An antibody Fv against PhnB

The surface of the actinomycete PhnB protein covered by this antibody Fv ran from an alanine-rich helix across neighboring strands and loops, offering small hydrophobic side chains and backbone groups.

Target sequence: MAADTVSPHYRSGTPLIAVHDAPAALDFYQAAFGAQPLARLDAPDGRVMHAAILIYGSPVVVADEMPEVGLHSPHHYGGTAFSIILACEDADAAHARAVAAGALSLAPVQEDFSGSRHGLVQCPFGHRWLTTSRTEALSFDQINDRFQAWLAAGEPIELSQDGG

Starting Fv: VH: EVQLQQSGTVLARPGASVKMSCKASGYNIKKHAIHWVKQRPGQGLEWIGTILFTGDFESYNQKFKGKAKLTAVTSASTAYMEVSSLTNEDSAVYYCTRDSDDGAYGFAYWGQGTSVTVSS VL: DVLMTQTPLSLPVSLGDQASISCRSSQSLLWAGGITLLEWYLQKPGQSPKLLIYKVSNRLSGVPDRFSGSGSGTDFTLKISRVEAEDLGVYYCFQRSKGRTFGGGTKLEIK

Predicted complex (target, then binder):
Amino acid sequence: MAADTVSPHYRSGTPLIAVHDAPAALDFYQAAFGAQPLARLDAPDGRVMHAAILIYGSPVVVADEMPEVGLHSPHHYGGTAFSIILACEDADAAHARAVAAGALSLAPVQEDFSGSRHGLVQCPFGHRWLTTSRTEALSFDQINDRFQAWLAAGEPIELSQDGG
Amino acid sequence: EVQLQQSGTVLARPGASVKMSCKASGYNIKKHAIHWVKQRPGQGLEWIGTILFTGDFESYNQKFKGKAKLTAVTSASTAYMEVSSLTNEDSAVYYCTRDSDDGAYGFAYWGQGTSVTVSS
Amino acid sequence: DVLMTQTPLSLPVSLGDQASISCRSSQSLLWAGGITLLEWYLQKPGQSPKLLIYKVSNRLSGVPDRFSGSGSGTDFTLKISRVEAEDLGVYYCFQRSKGRTFGGGTKLEIK
């Protein structure tokens, strides 16, 4: 019988993100996203080398910078090339919580052609988090049809407006 | 149309507690936090704390931890702040406030303020 | 804790004058992505504070273009090019880059 080759702390595509202050970032992610700790490895010099946390049911690994092996944070680069999508039950509530905890809204929560509501925040550690929740159960073909119509019209597809 | 309606003026004795309210209307209250701000007579503004109507988040300025307690009742669309063990230093106008619609800046909408006077 | 120091505490002007209000932080307010979360508020007598400028220099819709904000790092300025009577009151800077801290206020008043 083969041993289980996938760590219970990971998914196939688990992000490892570096931050300039991992203890502060872990506190922030708990406040902002309700992050639950899974495992943590600290180096003797006080750096967090590996902190697996669970955010909305998905694992993320947080680490301090390790310049000696070229691992730097968004603070070092002045940004990131990626966003992490957080699928959640209520994208509006998740967005509001993140902002209340100290994130900056880069894009307010809006519904688009996909039948989902999306919002984008940047955390104080420079990582980007897109909250999303479905409002319609659309097939991919239906989403693609709406997308093509939206491109052809040159304007947003307006499905509904939330109060606000 | 966003409105934050605060409870009326309070005259209180030292050592008592006061609980004031902030009723929110004109928006989906689950989408935005309520912040509380203190202003003593002739003095500046201080952030006290922040609360969500969802019940999943509250945060305090360290200076006010143990002095102020924030609560919210979603079904009543009302946030509350209780200030305990009142002294003359607690005499102030207290505001509730909410961020902008897009979340791009801090205090876009303000209540009218609740004046609290603590007299011996 | 980030301290915010405003100068002057009182700024007497004549109507039509240019006014300049300084706000200095004890630490850099540079936030993630090169953004600075610094805001300016005006409080008129008997009223709640009112937002004028966010992210250092962005005027809120409806704020006259005679108001301008500038600065970076630890030093920030609000300028009013031609003071009008409706501009009188107390101005507060506010930072939310590192916690949430107001400046002590600057009273703009008639000479």
């Amino acid at each position: 019988m083969a041993a289980d080759t996938v760590s219970p702390h990971y998914r196939s595509g688990t992000p490892l993100i570096a931050v300039h202050d991992a203890p502060a970032a872990l506190d922030f992610y708990q406040a902002a996203f309700g992050a639950q700790p899974l495992a943590r490895l600290d180096a003797p010099d006080g750096r967090v080398m590996h902190a697996a946390i669970l955010i909305y049911g998905s694992p993320v690994v947080v680490a301090d910078e390790m310049p000696e092996v070229g691992l730097h944070s968004p603070h070092h680069y002045g940004g990131t090339a990626f966003s992490i999508i957080l699928a959640c039950e209520d994208a509006d509530a998740a967005h509001a919580r993140a902002v209340a905890a100290g994130a900056l809204s880069l894009a307010p929560v809006q519904e688009d052609f996909s039948g989902s509501r999306h919002g984008l925040v940047q955390c104080p550690f420079g990582h980007r988090w897109l909250t999303t929740s479905r409002t319609e159960a659309l097939s991919f073909d239906q989403i693609n049809d709406r997308f093509q119509a939206w491109l052809a019209a040159g304007e947003p597809i307006e499905l509904s407006q939330d109060g606000g | 149309e966003v409105q934050l309606q605060q409870s009326g003026t309070v005259l209180a004795r030292p050592g008592a507690s006061v609980k004031m309210s902030c009723k929110a209307s004109g928006y989906n209250i689950k989408k935005h936090a309520i912040h509380w701000v203190k202003q003593r007579p002739g003095q500046g503004l201080e952030w006290i704390g922040t609360i969500l109507f969802t019940g999943d988040f509250e945060s305090y300025n360290q200076k006010f931890k143990g002095k102020a307690k924030l609560t919210a009742v979603t079904s009543a669309s009302t946030a509350y702040m209780e200030v305990s063990s009142l002294t003359n230093e607690d005499s102030a106008v207290y505001y509730c406030t909410r961020d902008s619609d897009d979340g791009a800046y801090g205090f876009a909408y303000w209540g009218q303020g609740t004046s609290v006077t603590v007299s011996s | 804790d980030v301290l915010m120091t405003q100068t002057p505490l009182s700024l007497p002007v004549s109507l039509g004058d240019q006014a300049s209000i300084s706000c200095r932080s004890s630490q850099s307010l540079l936030w993630a992505g090169g953004i600075t979360l610094l805001e300016w508020y005006l409080q008129k007598p008997g009223q709640s504070p009112k937002l004028l400028i966010y992210k250092v220099s962005n005027r809120l819709s409806g704020v006259p273009d005679r108001f301008s904000g500038s600065g970076s790092g630890t030093d920030f300025t609000l300028k009013i090019s031609r003071v009008e009577a409706e501009d009188l009151g107390v101005y507060y800077c506010f930072q939310r880059s590192k916690g949430r801290t107001f400046g002590g206020g600057t009273k703009l008043e008639i000479k």

All structures and binding outcomes here were computed, not measured. Numbering is sequential along each chain. Binder residues are marked VH or VL, and all others belong to the target.

The first design had aspartate in place of VH Tyr27, which made no steady contact, and glutamine in place of VH Lys31, which formed a salt bridge with Asp92 near Arg117. The pair was predicted to be very unfavorable for binding. No reliable complex emerged, leaving the cause uncertain, and the starting Fv remained the working design.

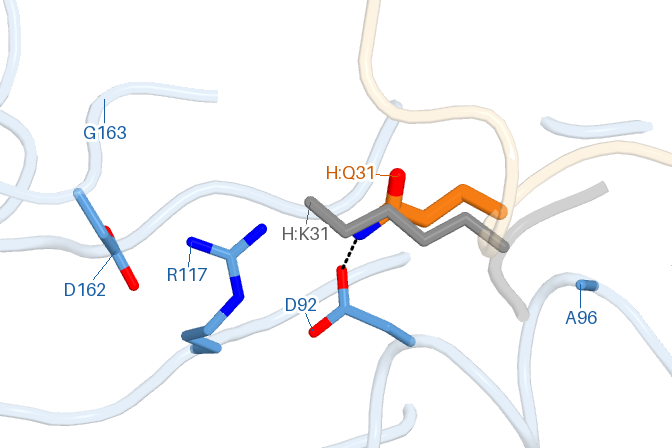
Glutamine in place of VH Lys31 near Asp92 and Arg117, with the old side chain gray, the new one orange and target residues blue. In every panel, a dashed line is a polar contact in that particular model; a bond that most other predictions lack is treated as absent in the text.

Next came glycine in place of VL Ala32, which lay against Gln122 and Pro124, and alanine in place of VL Gly33, which grazed Gln122. This variant was expected to surpass the starting Fv and became the working design. VL Gly32 formed a backbone-to-backbone hydrogen bond with Pro124, perhaps allowed by glycine's flexibility. VL Ala33 met Pro74 and Gly78, and VL Leu30 reached His75.

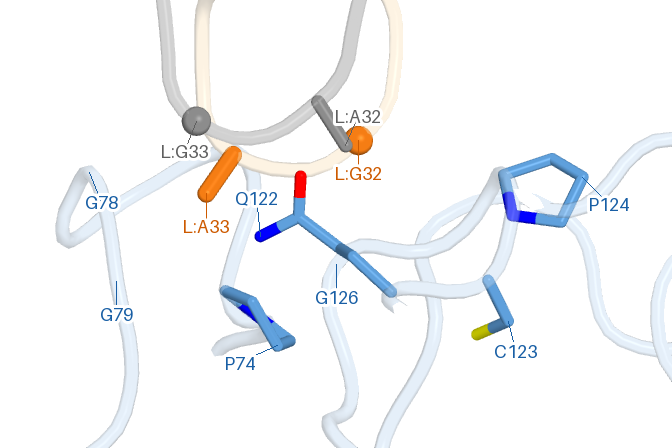
Glycine and alanine in place of VL Ala32 and Gly33, near Pro74, Gly78 and Pro124.

Valine in place of VH Leu52, which rested on Ala96, Arg97 and Ala100, was paired with proline in place of VL Ala33, beside Pro74 and Gly78. The prediction was a large loss in affinity. The Fv could not be placed with confidence; valine's shorter reach or proline's rigidity might have been responsible.

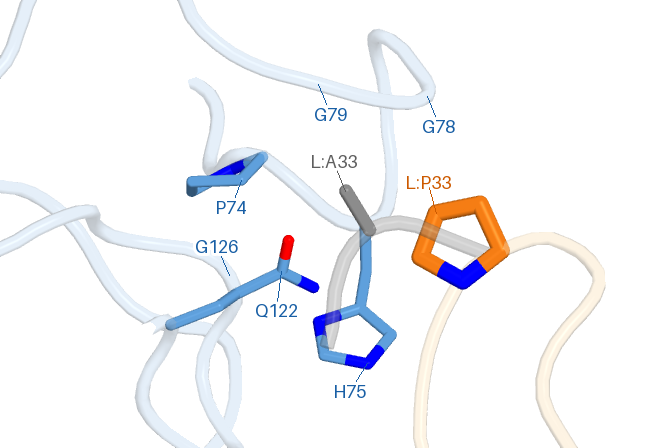
Proline in place of VL Ala33, near Pro74 and Gly78.

Another design had isoleucine in place of VH Thr50, which skimmed Ala100, and lysine in place of VL Trp31, which covered Ala103, Leu104 and Gln122 through Pro124. Modelled binding fell far below that of the working design. The Fv shifted position, with VH Ile50 against Ala100 and VL Lys31 retaining only Leu104. Losing the broad ring without compensating bonds may have unseated it.

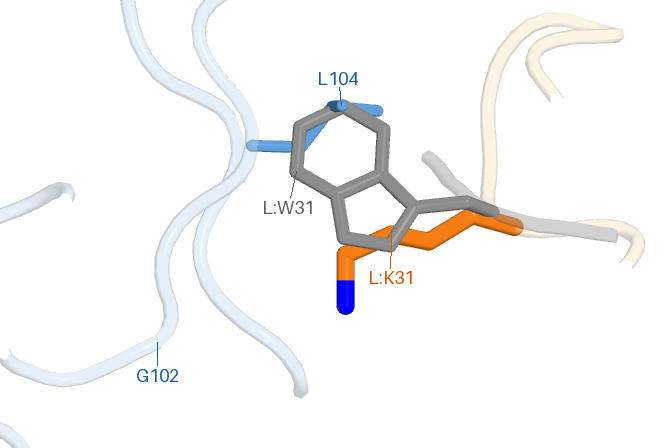
Lysine in place of VL Trp31, near Gly102 and Leu104, with the old binder laid onto the new pose.

Arginine in place of the same VL Trp31 came with aspartate in place of VH Thr54, which had no lasting contact. Predicted recognition improved, and this became the working design. VL Arg31 kept Pro124 and hydrogen-bonded to the Gly102 backbone, while VH Asp54 stayed clear and VL Ala33 loosened from Pro74 and Gly78. Arginine's flat guanidinium group, which can both stack and donate hydrogen bonds, plausibly offered what lysine had not.

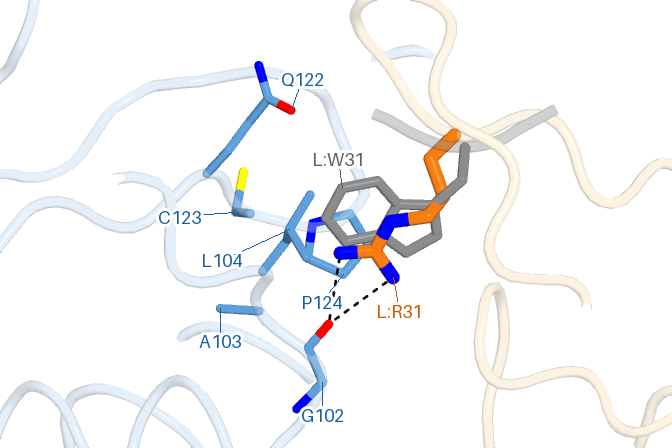
Arginine in place of VL Trp31, near Gly102 and Pro124.

Proline in place of VH Thr50 and aspartate in place of VL Ser97 altered marginal contacts with Ala100 and Pro124, respectively. The computed hold was looser. VH Pro50 settled against Ala100 and VL Asp97 remained peripheral, but VL Gly32 lost its bond to Pro124, which probably mattered more.

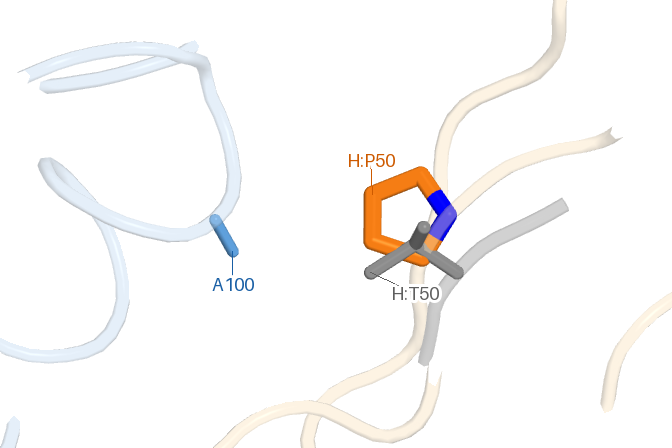
Proline in place of VH Thr50, beside Ala100.

Methionine in place of VH Phe57, whose ring spanned Ala31, Arg97, Ala100 and Ala101, accompanied phenylalanine in place of VL Arg96, which brushed Leu104. Together they were predicted to be strongly unfavorable. VH Met57 missed Ala31 and VL Phe96 made no steady contact. Although hydrogen bonds appeared elsewhere, a flexible chain may have covered the alanines less well than a ring.

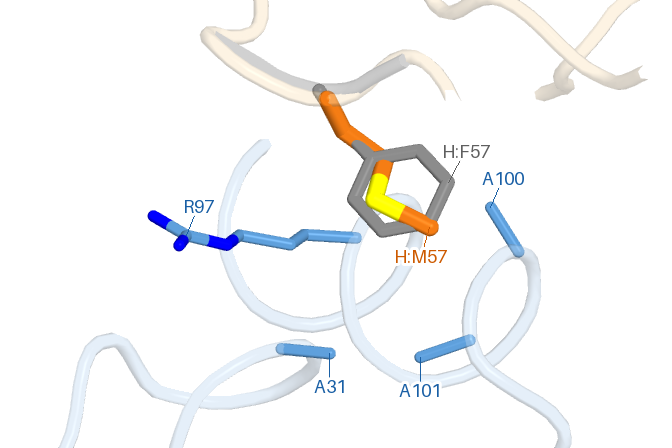
Methionine in place of VH Phe57, near Ala31, Arg97, Ala100 and Ala101.

Glycine in place of VL Ala33, then only lightly touching the region around Gly78 and Gln122, came with tyrosine in place of VL Lys98, which had no stable partner. The variant was expected to outperform the working design and replaced it. VL Tyr98 lay against His20 and Pro124 and hydrogen-bonded to His20, while the VL Leu30 backbone bonded to His75. VL Gly33 stayed marginal, so the ring and its hydroxyl offered the likelier explanation.

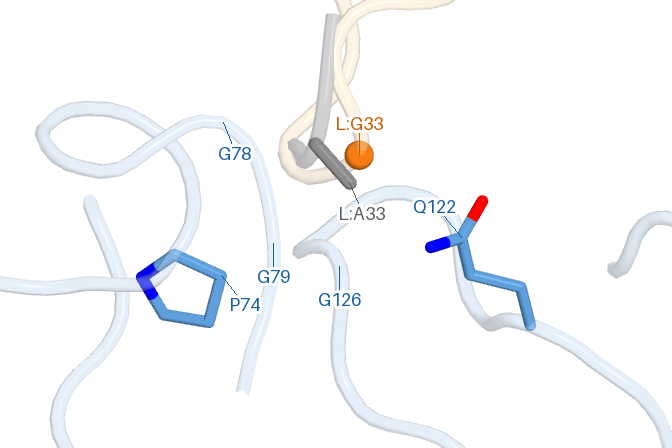
Glycine in place of VL Ala33, near Gly78, Gly79 and Gln122.

Valine in place of VL Leu30, the partner of His75, was combined with phenylalanine in place of VL Gly33, which skirted Gly79 and Gln122. Predicted affinity dropped sharply. VL Phe33 reached Gly79, Gln122 and Arg128, but VL Val30 hardly met His75, and VL Gly32 lost a backbone bond it had been making to that histidine. The added bulk may have displaced the loop.

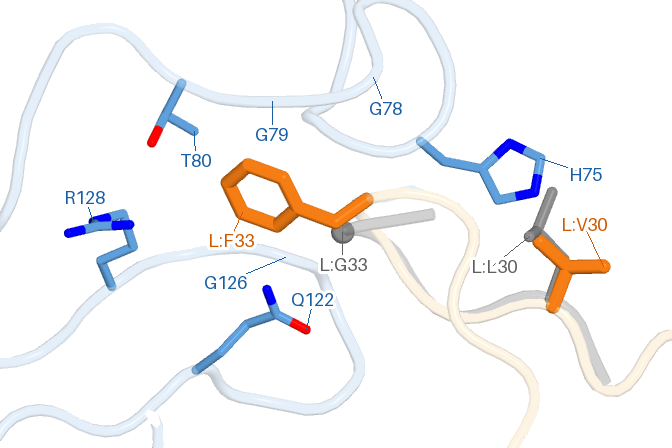
Valine and phenylalanine in place of VL Leu30 and Gly33, near His75, Gly79 and Arg128.

Isoleucine in place of VH Phe57, on the alanine patch, was tried with histidine in place of VL Gly34, at the edge of Gly78. Computed binding ranked far below the working design. With no trustworthy arrangement, neither substitution could be singled out, though the ring at VH 57 was again absent.

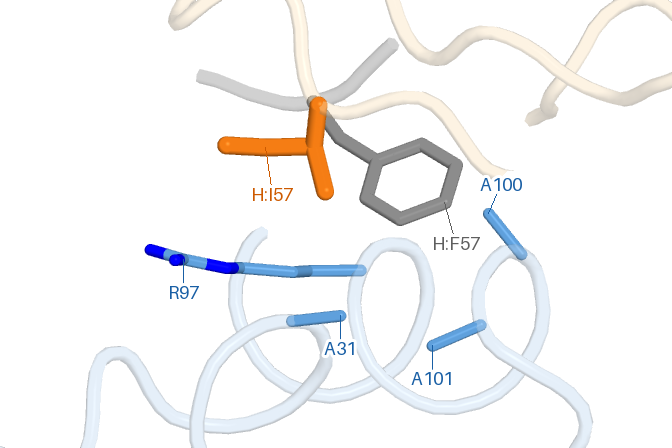
Isoleucine in place of VH Phe57, near Ala31, Ala100 and Ala101.

Arginine in place of VL Gly34, near Gly78, accompanied lysine in place of VL Arg100, which hydrogen-bonded to the Ala100 backbone. Predicted recognition was poorer. VL Arg34 met Gly78 and bonded to the Tyr77 backbone, but VL Lys100 lost the bond to Ala100, suggesting that charge alone could not replace arginine's reach and geometry.

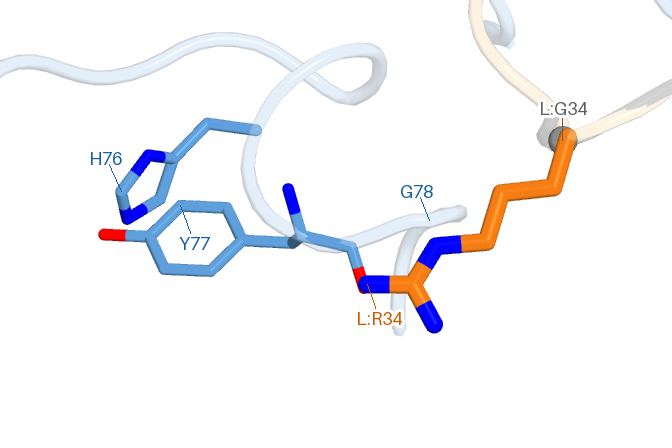
Arginine in place of VL Gly34, near Tyr77 and Gly78.

Tyrosine in place of the lightly engaged VL Gly33 came with asparagine in place of VL Tyr98, the partner of His20 and Pro124. The modelled grip was much looser. VL Tyr33 bonded to Thr80, but VL Asn98 made no steady contact, and the backbone bonds of VL Leu30 and Gly32 disappeared. The new contacts apparently could not repay those losses.

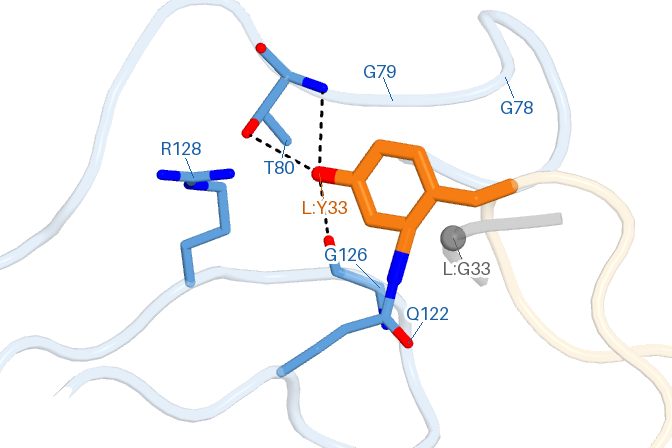
Tyrosine in place of VL Gly33, near Gly79, Thr80 and Gln122.

Tyrosine in place of VL Arg31, by then bonded to the Gly102 and Gln122 backbones, was paired with asparagine in place of VL Gly33, near Gly79. The combination was predicted to be unfavorable. VL Tyr31 kept those bonds and covered more surface, and VL Asn33 bonded to Gly79. VL Gly32 lost its bond to His75, but otherwise the contacts did little to explain the decline.

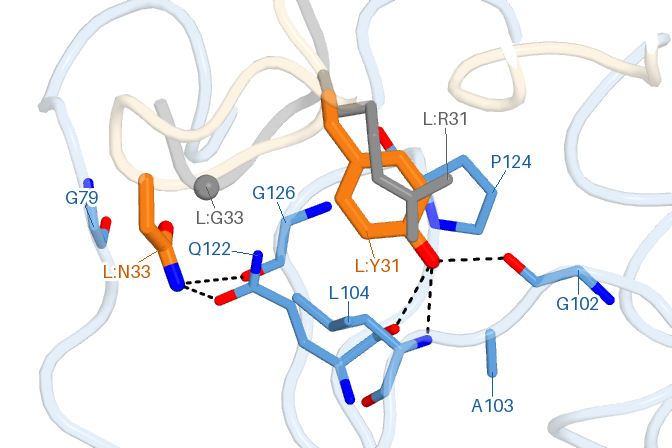
Tyrosine and asparagine in place of VL Arg31 and Gly33, near Gly79, Gly102 and Gln122.

Tyrosine in place of VL Arg31, between Gly102 and Gln122, recurred with aspartate in place of VL Ser97, beside Pro124. This variant was expected to fall far short of the working design. The tyrosine again made broad contact, but VL Asp97 had no partner, VL Tyr98 left His20, and VL Gly32 lost His75. The aspartate may have disturbed its own loop.

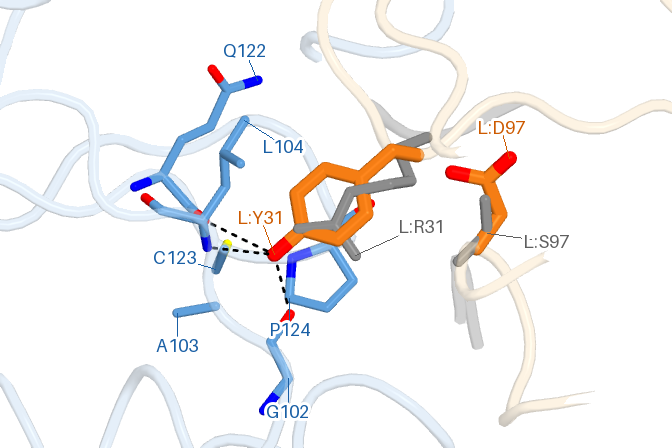
Tyrosine in place of VL Arg31, near Gly102, Leu104 and Pro124.

Aspartate in place of VL Arg31 and tryptophan in place of VL Arg100 removed the donors to the Gly102, Gln122 and Ala100 backbones. A large loss in affinity was predicted. VL Asp31 bonded to His75 through its backbone and VL Trp100 lay against Gly102, while VL Leu30 lost His75. Neither restored the original bonds, and a carboxylate would be expected to repel backbone carbonyls.

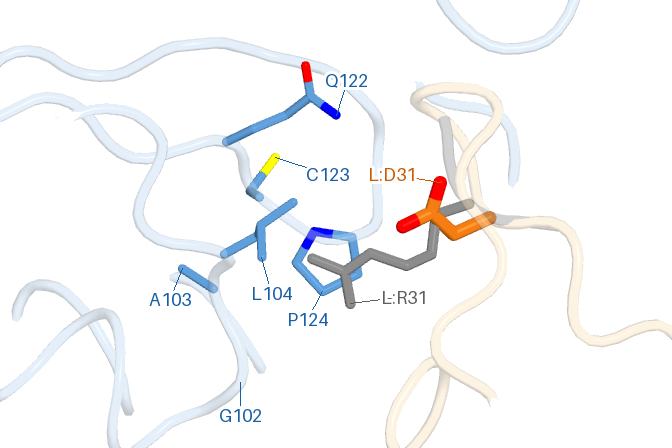
Aspartate in place of VL Arg31, near Gly102 and Gln122.

Asparagine in place of VL Gly32, whose backbone bonded to His75 and Pro124, was combined with tyrosine in place of VL Gly33, near Gly79. Predicted binding lay far below the working design. No dependable complex was obtained, possibly because the turn could not accommodate these side chains.

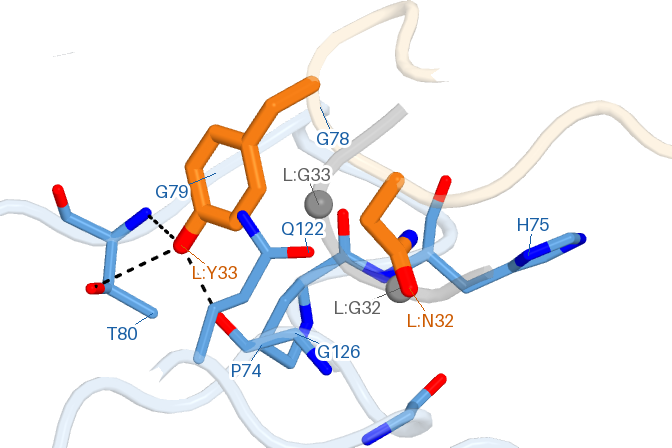
Asparagine and tyrosine in place of VL Gly32 and Gly33, near His75, Gly79 and Pro124.

The best design overall therefore carried VH Asp54 and VL Arg31, Gly32 and Tyr98, with VL 33 back at glycine. It was predicted to bind far better than the starting Fv, through a confidently modelled interface.

Final Fv: VH: EVQLQQSGTVLARPGASVKMSCKASGYNIKKHAIHWVKQRPGQGLEWIGTILFDGDFESYNQKFKGKAKLTAVTSASTAYMEVSSLTNEDSAVYYCTRDSDDGAYGFAYWGQGTSVTVSS VL: DVLMTQTPLSLPVSLGDQASISCRSSQSLLRGGGITLLEWYLQKPGQSPKLLIYKVSNRLSGVPDRFSGSGSGTDFTLKISRVEAEDLGVYYCFQRSYGRTFGGGTKLEIK

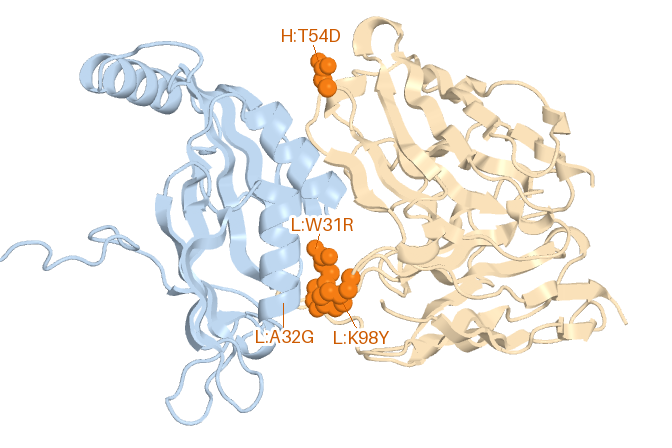
The final complex, with the target pale blue, the binder pale orange and side chains that differ from the start as orange spheres.

Since substitutions came in pairs, individual preferences remained inferences. On the helix, the predictions favored hydrophobic cover from VH Leu52 and the ring of VH Phe57. They favored arginine at VL 31 and VL 100 to bond with the target's backbone, and tyrosine at VL 98 against His20 and Pro124. In the first VL loop, they favored Leu30 on His75, Ile35 on Leu104, and glycine at 32, whose backbone joined His75 and Pro124, followed by a small residue at 33.

The predictions disfavored proline or larger side chains at VL 33, aspartate at VL 31 or 97, and lysine as a stand-in for arginine. Above all, added contacts did not pay when the existing hydrogen bonds to His75 and Pro124 were the price.